# Mutational analysis of a nanobody against an HPr family phosphocarrier protein

The target is a bacterial HPr family phosphocarrier protein.

Target sequence: MIRTNVLIINKLGLHARAASKLVTTASAFASQIRIGRESQMADAKSIMAVMMLAACKGTELNLEFEGDDQEDACKAVVDLINQRFDEDE

Starting nanobody, numbered sequentially along the chain: EVQLVESGGGTVQPGGSLRLSCEVSGTDFDKIPLGWDRQAPGKQRELVATIYRSGILNYADSVKGRFAISRDKDKNTVYLEMNNLKPEDTAVYYCDVFRLLPGTNEVATSWGQGTQVTVSS

In silico complex, binder last:
Amino acid sequence: MIRTNVLIINKLGLHARAASKLVTTASAFASQIRIGRESQMADAKSIMAVMMLAACKGTELNLEFEGDDQEDACKAVVDLINQRFDEDE
Amino acid sequence: EVQLVESGGGTVQPGGSLRLSCEVSGTDFDKIPLGWDRQAPGKQRELVATIYRSGILNYADSVKGRFAISRDKDKNTVYLEMNNLKPEDTAVYYCDVFRLLPGTNEVATSWGQGTQVTVSS
């Protein structure tokens, strides 16, 4: 299992387009992936669950990965978030 | 302790090519994602390319079709072949490894000291 934290740094935060990219990225991996804050963890492969986080710029999110490909999955998800979901800002 | 040594940087004209190398020691080379980042003066470090443990490749949009990442497990070396270089590719290039810290649930990224690539006329 991997546990790590990320900071939402894109201007619009985890809005529909960013959430869609996260779900698409997470869904490429067999590992179970959870994302959330405080004690409310969501399935990162569920667009509805991810959208309900309502995370804005400056929100710190917790990530959990469990599975045979957890290192690749973690690298991919963390990179997407740190690159601002490929948004210019 | 993980050690990363980048080499192969230099100065080239626009349209030129370079091949970067990074020797990796102190970790299980075959079982971790490997990559290259770069940092231009006054800019944030950005991801350039990743070769996943699975062998899947990922590239930044700005370098797709021009750069190629590869690895040689017999030499514990990751490569970046850079073609059709442009002035905006000027940066210090860092190789990186991403790994689960032994005995923990925590991950870390390690970078080398970098190799300078300069593209100028």
């Amino acid at each position: 299992m991997i546990r790590t934290n990320v900071l939402i740094i894109n201007k619009l935060g985890l809005h529909a387009r960013a959430a869609s990219k996260l779900v698409t990225t997470a869904s490429a991996f067999a590992s179970q992936i959870r994302i959330g804050r405080e004690s409310q963890m969501a399935d990162a492969k569920s667009i509805m669950a991810v959208m309900m986080l309502a995370a804005c710029k400056g929100t710190e999110l917790n990530l959990e990965f469990e599975g045979d490909d957890q290192e690749d999955a973690c690298k991919a998800v963390v990179d997407l978030i740190n690159q601002r979901f490929d948004e210019d800002e | 302790e993980v050690q990363l040594v980048e080499s192969g940087g230099g100065t080239v004209q626009p349209g030129g090519s370079l091949r970067l190398s990074c020797e990796v020691s102190g970790t299980d080379f075959d079982k971790i994602p490997l990559g290259w980042d770069r940092q231009a003066p006054g800019k944030q470090r950005e991801l350039v390319a990743t070769i996943y443990r699975s062998g899947i490749l990922n590239y930044a949009d700005s370098v797709k079709g021009r750069f190629a990442i590869s690895r040689d497990k017999d030499k514990n070396t990751v490569y970046l072949e850079m073609n059709n270089l442009k002035p905006e590719d000027t940066a210090v290039y860092y190789c990186d490894v991403f790994r689960l810290l032994p005995g923990t649930n925590e991950v870390a990224t390690s970078w080398g000291q970098g190799t300078q690539v300069t593209v100028s006329s």

All structures and binding changes described here are computed predictions, not laboratory measurements.

## Trial 1

With the starting design as the baseline, mutating binder proline 33 to histidine and alanine 108 to serine sharply lowers predicted affinity. Pro33, in the CDR1 loop, rests against target Glu71, Asp72 and Lys75, whereas Ala108 in CDR3 has no stable contact. The variant cannot be placed reliably on the target. Histidine may be too bulky beside this helix, but the pair leaves the cause open.

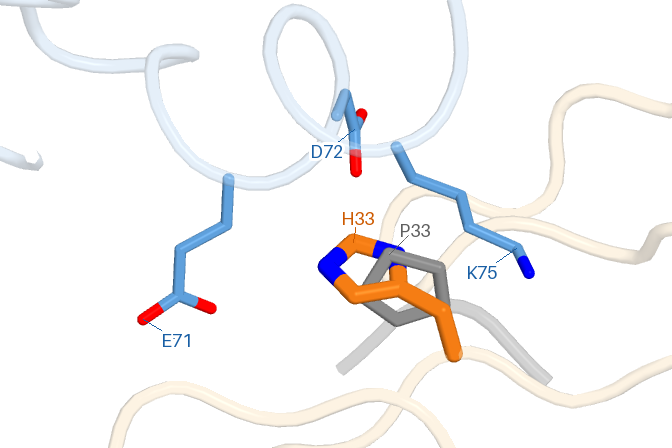
Proline 33 to histidine, with the old side chain gray, the new one orange, and target Glu71, Asp72 and Lys75 blue. Each close-up shows one of several predicted models, with close polar atoms joined by dashes; only those that persist from model to model count as bonds in the text.

## Trial 2

For alanine 108 to serine alone, predicted binding is essentially flat. Neither residue engages the target, although binder Gln44 gains a hydrogen bond to target Arg84. This points to histidine as the likely problem in trial 1. The starting design remains the running best.

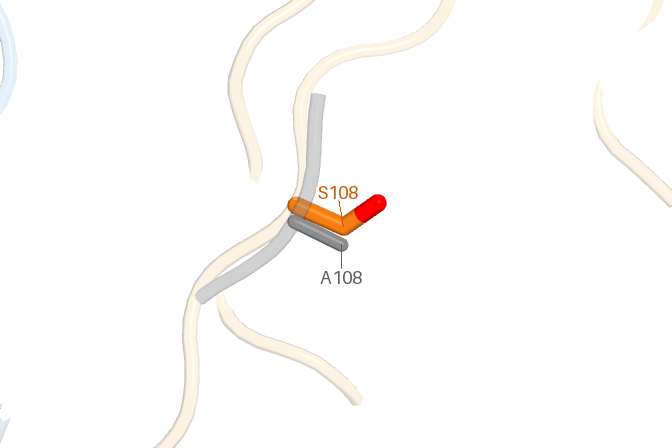
Alanine 108 to serine, with no target residue close enough to draw.

## Trial 3

Changing proline 33 to threonine and isoleucine 56 to lysine in the binder is expected to raise affinity. Thr33 keeps only the contact with target Lys75, and CDR2 position 56 has no steady partner before or after. Elsewhere, binder Arg53 gains packing against target Glu71, while binder Ser54 and Gln44 add hydrogen bonds to target Asp72 and Arg84, respectively. Replacing the rigid proline may let the loops settle, but neither mutation is isolated. Both are carried forward.

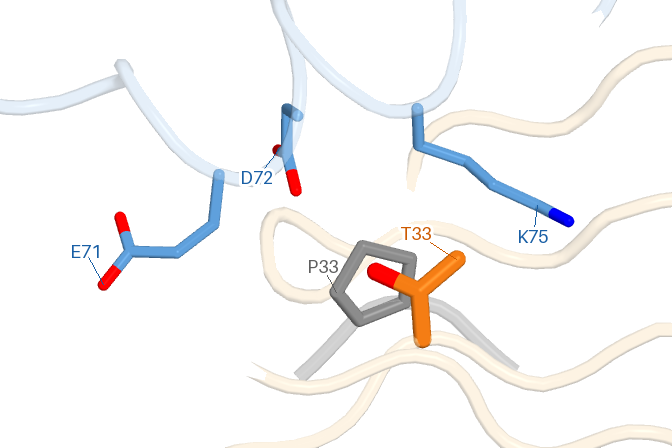
Proline 33 to threonine beside target Glu71, Asp72 and Lys75.

## Trial 4

The mutation of aspartate 30 to serine has a negligible computed effect on binding. This CDR1 position makes no lasting target contact with either side chain, so its charge appears to matter little. The mutation is not kept.

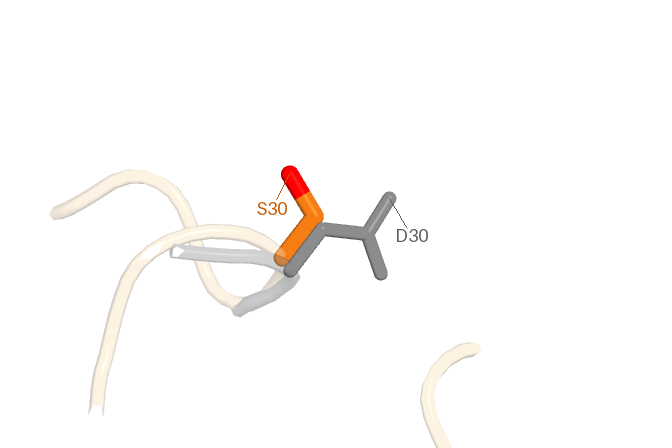
Aspartate 30 to serine, with no target residue in drawing range.

## Trial 5

The predicted affinity conferred by serine 54 to leucine and phenylalanine 98 to tyrosine falls far short of the running best. In CDR2, leucine keeps the backbone hydrogen bond to target Asp72 and touches Asp69, but lacks serine's additional bond to Asp72. In CDR3, Phe98 lies against target Cys74 and Lys75; tyrosine trades Cys74 for Glu71 and hydrogen-bonds to the Lys75 backbone. Binder Val107 also loses target Cys74. New polar contacts apparently fail to offset these losses, though either mutation could be responsible.

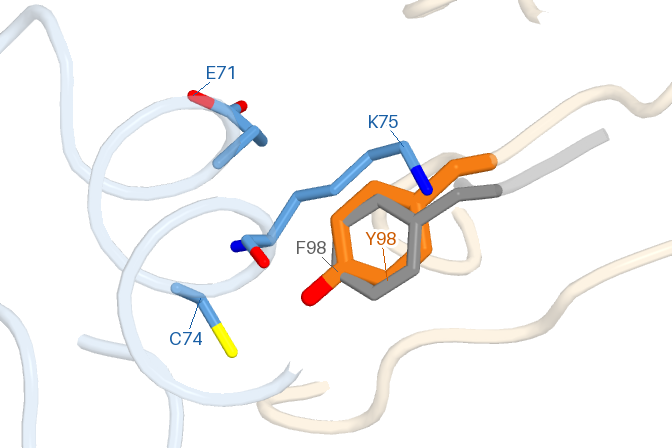
Phenylalanine 98 to tyrosine beside target Glu71, Cys74 and Lys75.

## Trial 6

Mutating arginine 53 to aspartate and leucine 100 to isoleucine is predicted to leave the nanobody much less able to bind. Arg53 in CDR2 forms a salt bridge with target Glu71, and Leu100 in CDR3 contacts target Ile2 and Glu71. No dependable binding arrangement emerges for the variant. Aspartate is plausibly repelled by the target's acidic Glu71 and Asp72, although isoleucine's different branching may contribute.

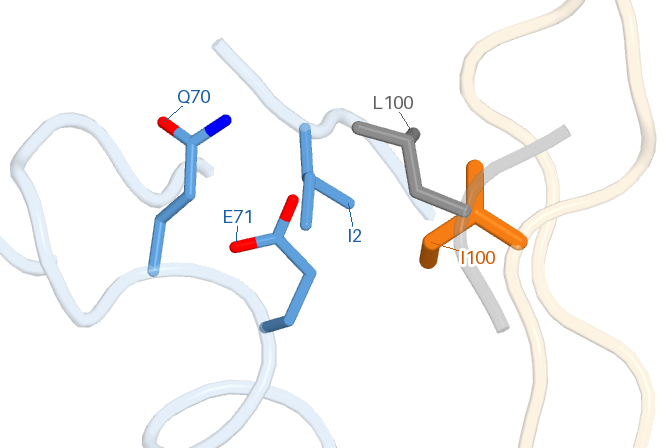
Leucine 100 to isoleucine beside target Ile2, Gln70 and Glu71.

## Trial 7

Relative to the running best, leucine 101 to isoleucine keeps predicted affinity near baseline. Neither side chain at this CDR3 position touches the target consistently, which probably explains the tolerance. Leucine is retained.

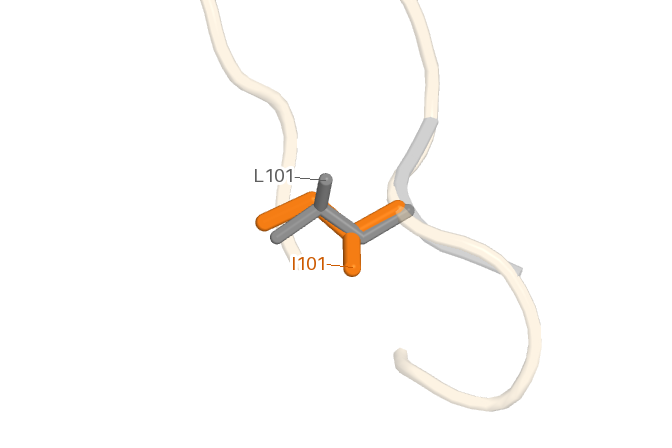
Leucine 101 to isoleucine, with no target residue near enough to show.

## Trial 8

For phenylalanine 98 to tryptophan with leucine 100 to valine, modelled binding is steeply down. Tryptophan keeps target Cys74 and Lys75 and adds Glu71, but the shorter valine no longer reaches target Ile2. Binder Asp96 loses its salt bridge to target Lys75, and binder Asn105 loses both its contact with target Met1 and its backbone hydrogen bond to Arg3. The two size changes may together displace CDR3.

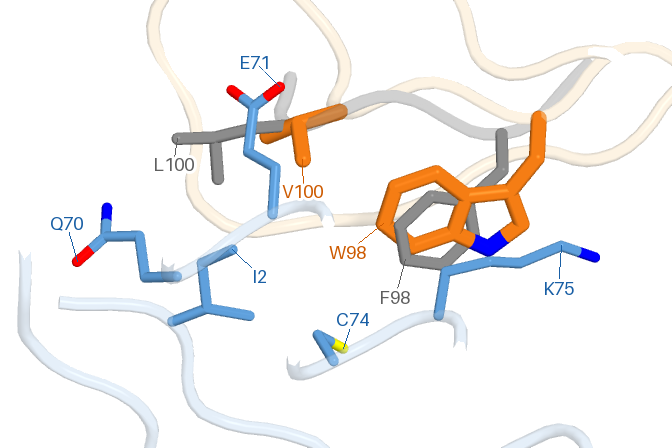
Phenylalanine 98 to tryptophan and leucine 100 to valine, with target Ile2, Gln70, Glu71, Cys74 and Lys75.

## Trial 9

Changing phenylalanine 98 to leucine and asparagine 105 to threonine in CDR3 is expected to lower affinity. Thr105 preserves the backbone bond to target Arg3 and extends its packing from Met1 to Ile2 and Arg3. However, Leu98 misses target Cys74, binder Leu100 leaves target Ile2, and binder Ser54 loses a hydrogen bond to target Asp72. Removing the aromatic ring is a plausible cause, but is not tested alone.

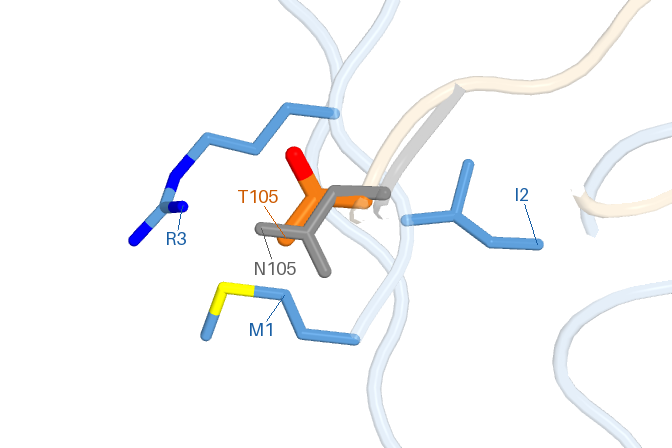
Asparagine 105 to threonine beside target Met1, Ile2 and Arg3.

## Trial 10

Combining threonine 50 to isoleucine with glutamate 106 to lysine has a strongly unfavorable computed effect on binding. Thr50 in CDR2 only grazes target Lys75 and Asp79, as Glu106 in CDR3 does target Arg3. The variant's position on the target is uncertain. Such light contacts explain little, though repulsion between the new lysine and target Arg3 is possible.

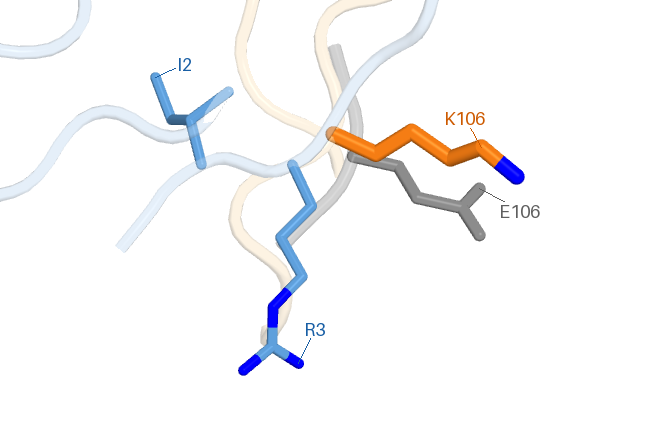
Glutamate 106 to lysine, overlaid on the earlier design's pose, with target Ile2 and Arg3.

## Trial 11

With aspartate 96 to asparagine and phenylalanine 98 to leucine, predicted affinity trails that of the running best. Neutralizing CDR3 position 96 reduces its salt bridge with target Lys75 to a hydrogen bond. As in trial 9, Leu98 misses target Cys74 and binder Ser54 loses a bond to target Asp72, casting suspicion on the shared leucine.

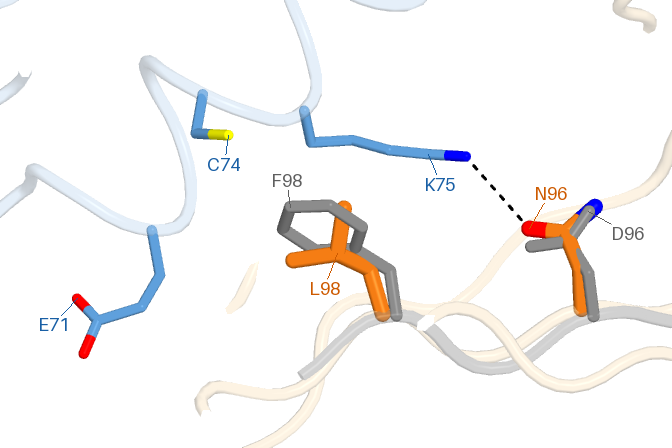
Aspartate 96 to asparagine and phenylalanine 98 to leucine, with target Glu71, Cys74 and Lys75.

## Trial 12

Alanine 108 to serine, now alongside binder Thr33 and Lys56, is predicted to leave the nanobody about as able to bind. The position again lacks a stable target contact, and the mutation is not adopted.

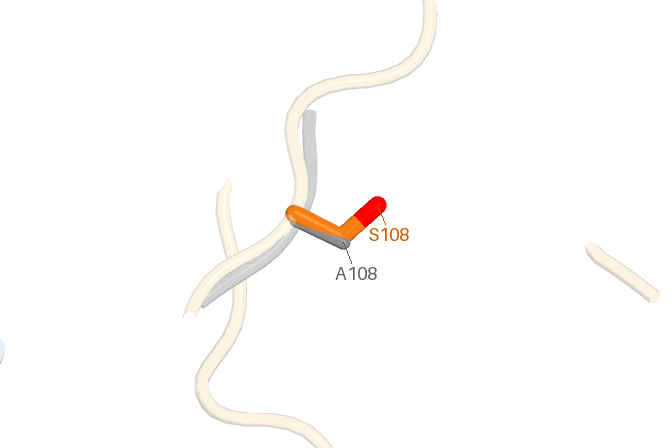
Alanine 108 to serine, with no target residue close enough to appear.

## Trial 13

Against the running best, arginine 53 to histidine with asparagine 105 to leucine lowers predicted affinity. His53 only brushes target Asp72, giving up arginine's backbone bond to that residue and its packing and salt bridge with target Glu71. Leu105 keeps target Met1 and the backbone bond to Arg3, and adds packing against Arg3. The shorter, largely neutral histidine is therefore the likelier cause.

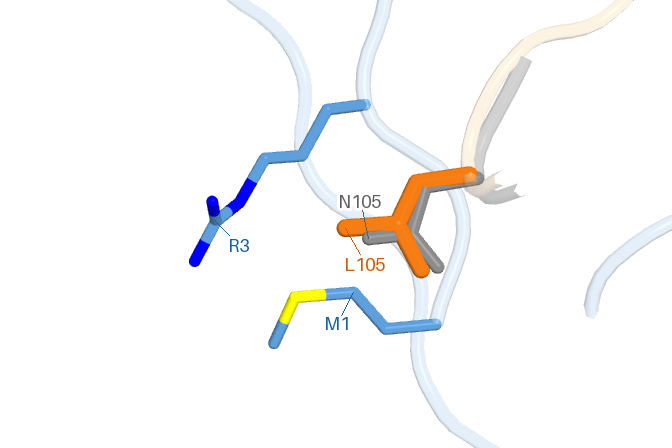
Asparagine 105 to leucine beside target Met1 and Arg3.

## Trial 14

For threonine 33 to histidine with aspartate 96 to asparagine, predicted binding is far down. Both original residues engage target Lys75, and the variant yields no trustworthy complex. The result echoes trial 1 and suggests that histidine fits poorly here, although losing the Asp96 charge may add to the damage.

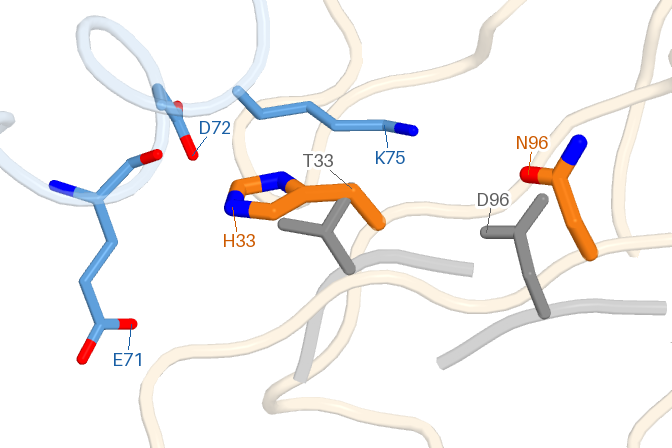
Threonine 33 to histidine and aspartate 96 to asparagine, with target Glu71, Asp72 and Lys75.

## Trial 15

Mutating threonine 33 to isoleucine is expected to raise affinity. Threonine contacts only target Lys75, whereas isoleucine also reaches Glu71 and Asp72. Its larger aliphatic side chain probably covers the hydrocarbon portions of these charged residues without the awkward shape of a histidine ring. The gain belongs to this single mutation, which joins the running best.

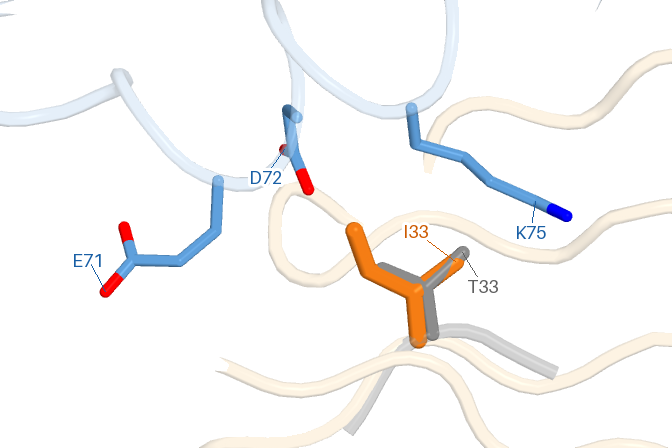
Threonine 33 to isoleucine beside target Glu71, Asp72 and Lys75.

## Trial 16

The pairing of tyrosine 52 to glutamine and threonine 104 to phenylalanine has a highly unfavorable predicted effect on binding. Tyr52 in CDR2 lies across target Asp72, Lys75 and Ala76, while Thr104 in CDR3 scarcely reaches target Met1. The variant has no well-defined bound position. Loss of the broad tyrosine ring is a reasonable explanation, but crowding by Phe104 cannot be excluded.

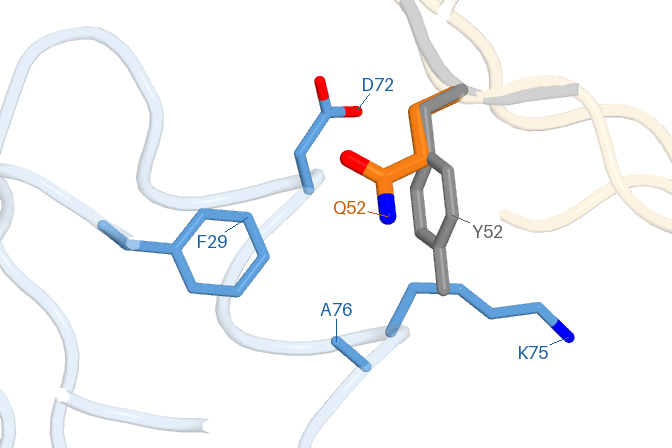
Tyrosine 52 to glutamine, overlaid on the earlier design's pose, with target Phe29, Asp72, Lys75 and Ala76.

## Final design and target preferences

The best design comes from trial 15 and differs from the start by proline 33 to isoleucine and isoleucine 56 to lysine. Its interface is modelled confidently, and its predicted binding is far better than the starting design's.

Final sequence: EVQLVESGGGTVQPGGSLRLSCEVSGTDFDKIILGWDRQAPGKQRELVATIYRSGKLNYADSVKGRFAISRDKDKNTVYLEMNNLKPEDTAVYYCDVFRLLPGTNEVATSWGQGTQVTVSS

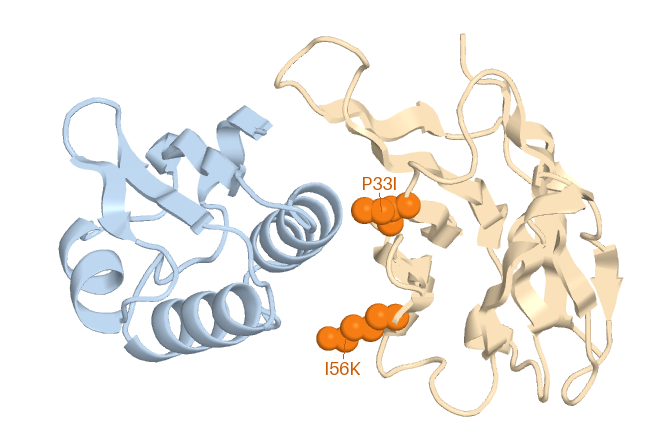
The final complex, with the target pale blue, the binder pale orange and the side chains that differ from the start as orange spheres.

The predictions favor a binder that covers the target helix from Glu71 to Ala76 with an aliphatic Ile33 and aromatic Tyr52 and Phe98. Around these, they favor a positive Arg53 for target Glu71 and a small hydrogen-bonding Ser54 for target Asp72. Binder Asp96 may usefully complement target Lys75, although that salt bridge is not among the final design's contacts.

On the target's first strand, hydrophobic binder Leu100 and Val107 cover Ile2, while binder position 105 makes a backbone bond to target Arg3 that survives with several side chains. In the nanobody framework, Leu47 meets target Asp79 and Gln83, and Gln44 bonds to target Arg84.

The predictions argue against histidine at binder position 33, removing the charge at 53 or the ring at 52, and reshaping 54, 98 or 100. They also disfavor Ile50 combined with Lys106. Most of these cautions rest on paired mutations and remain inferences. The single changes tried at binder positions 30, 101 and 108 make little predicted difference.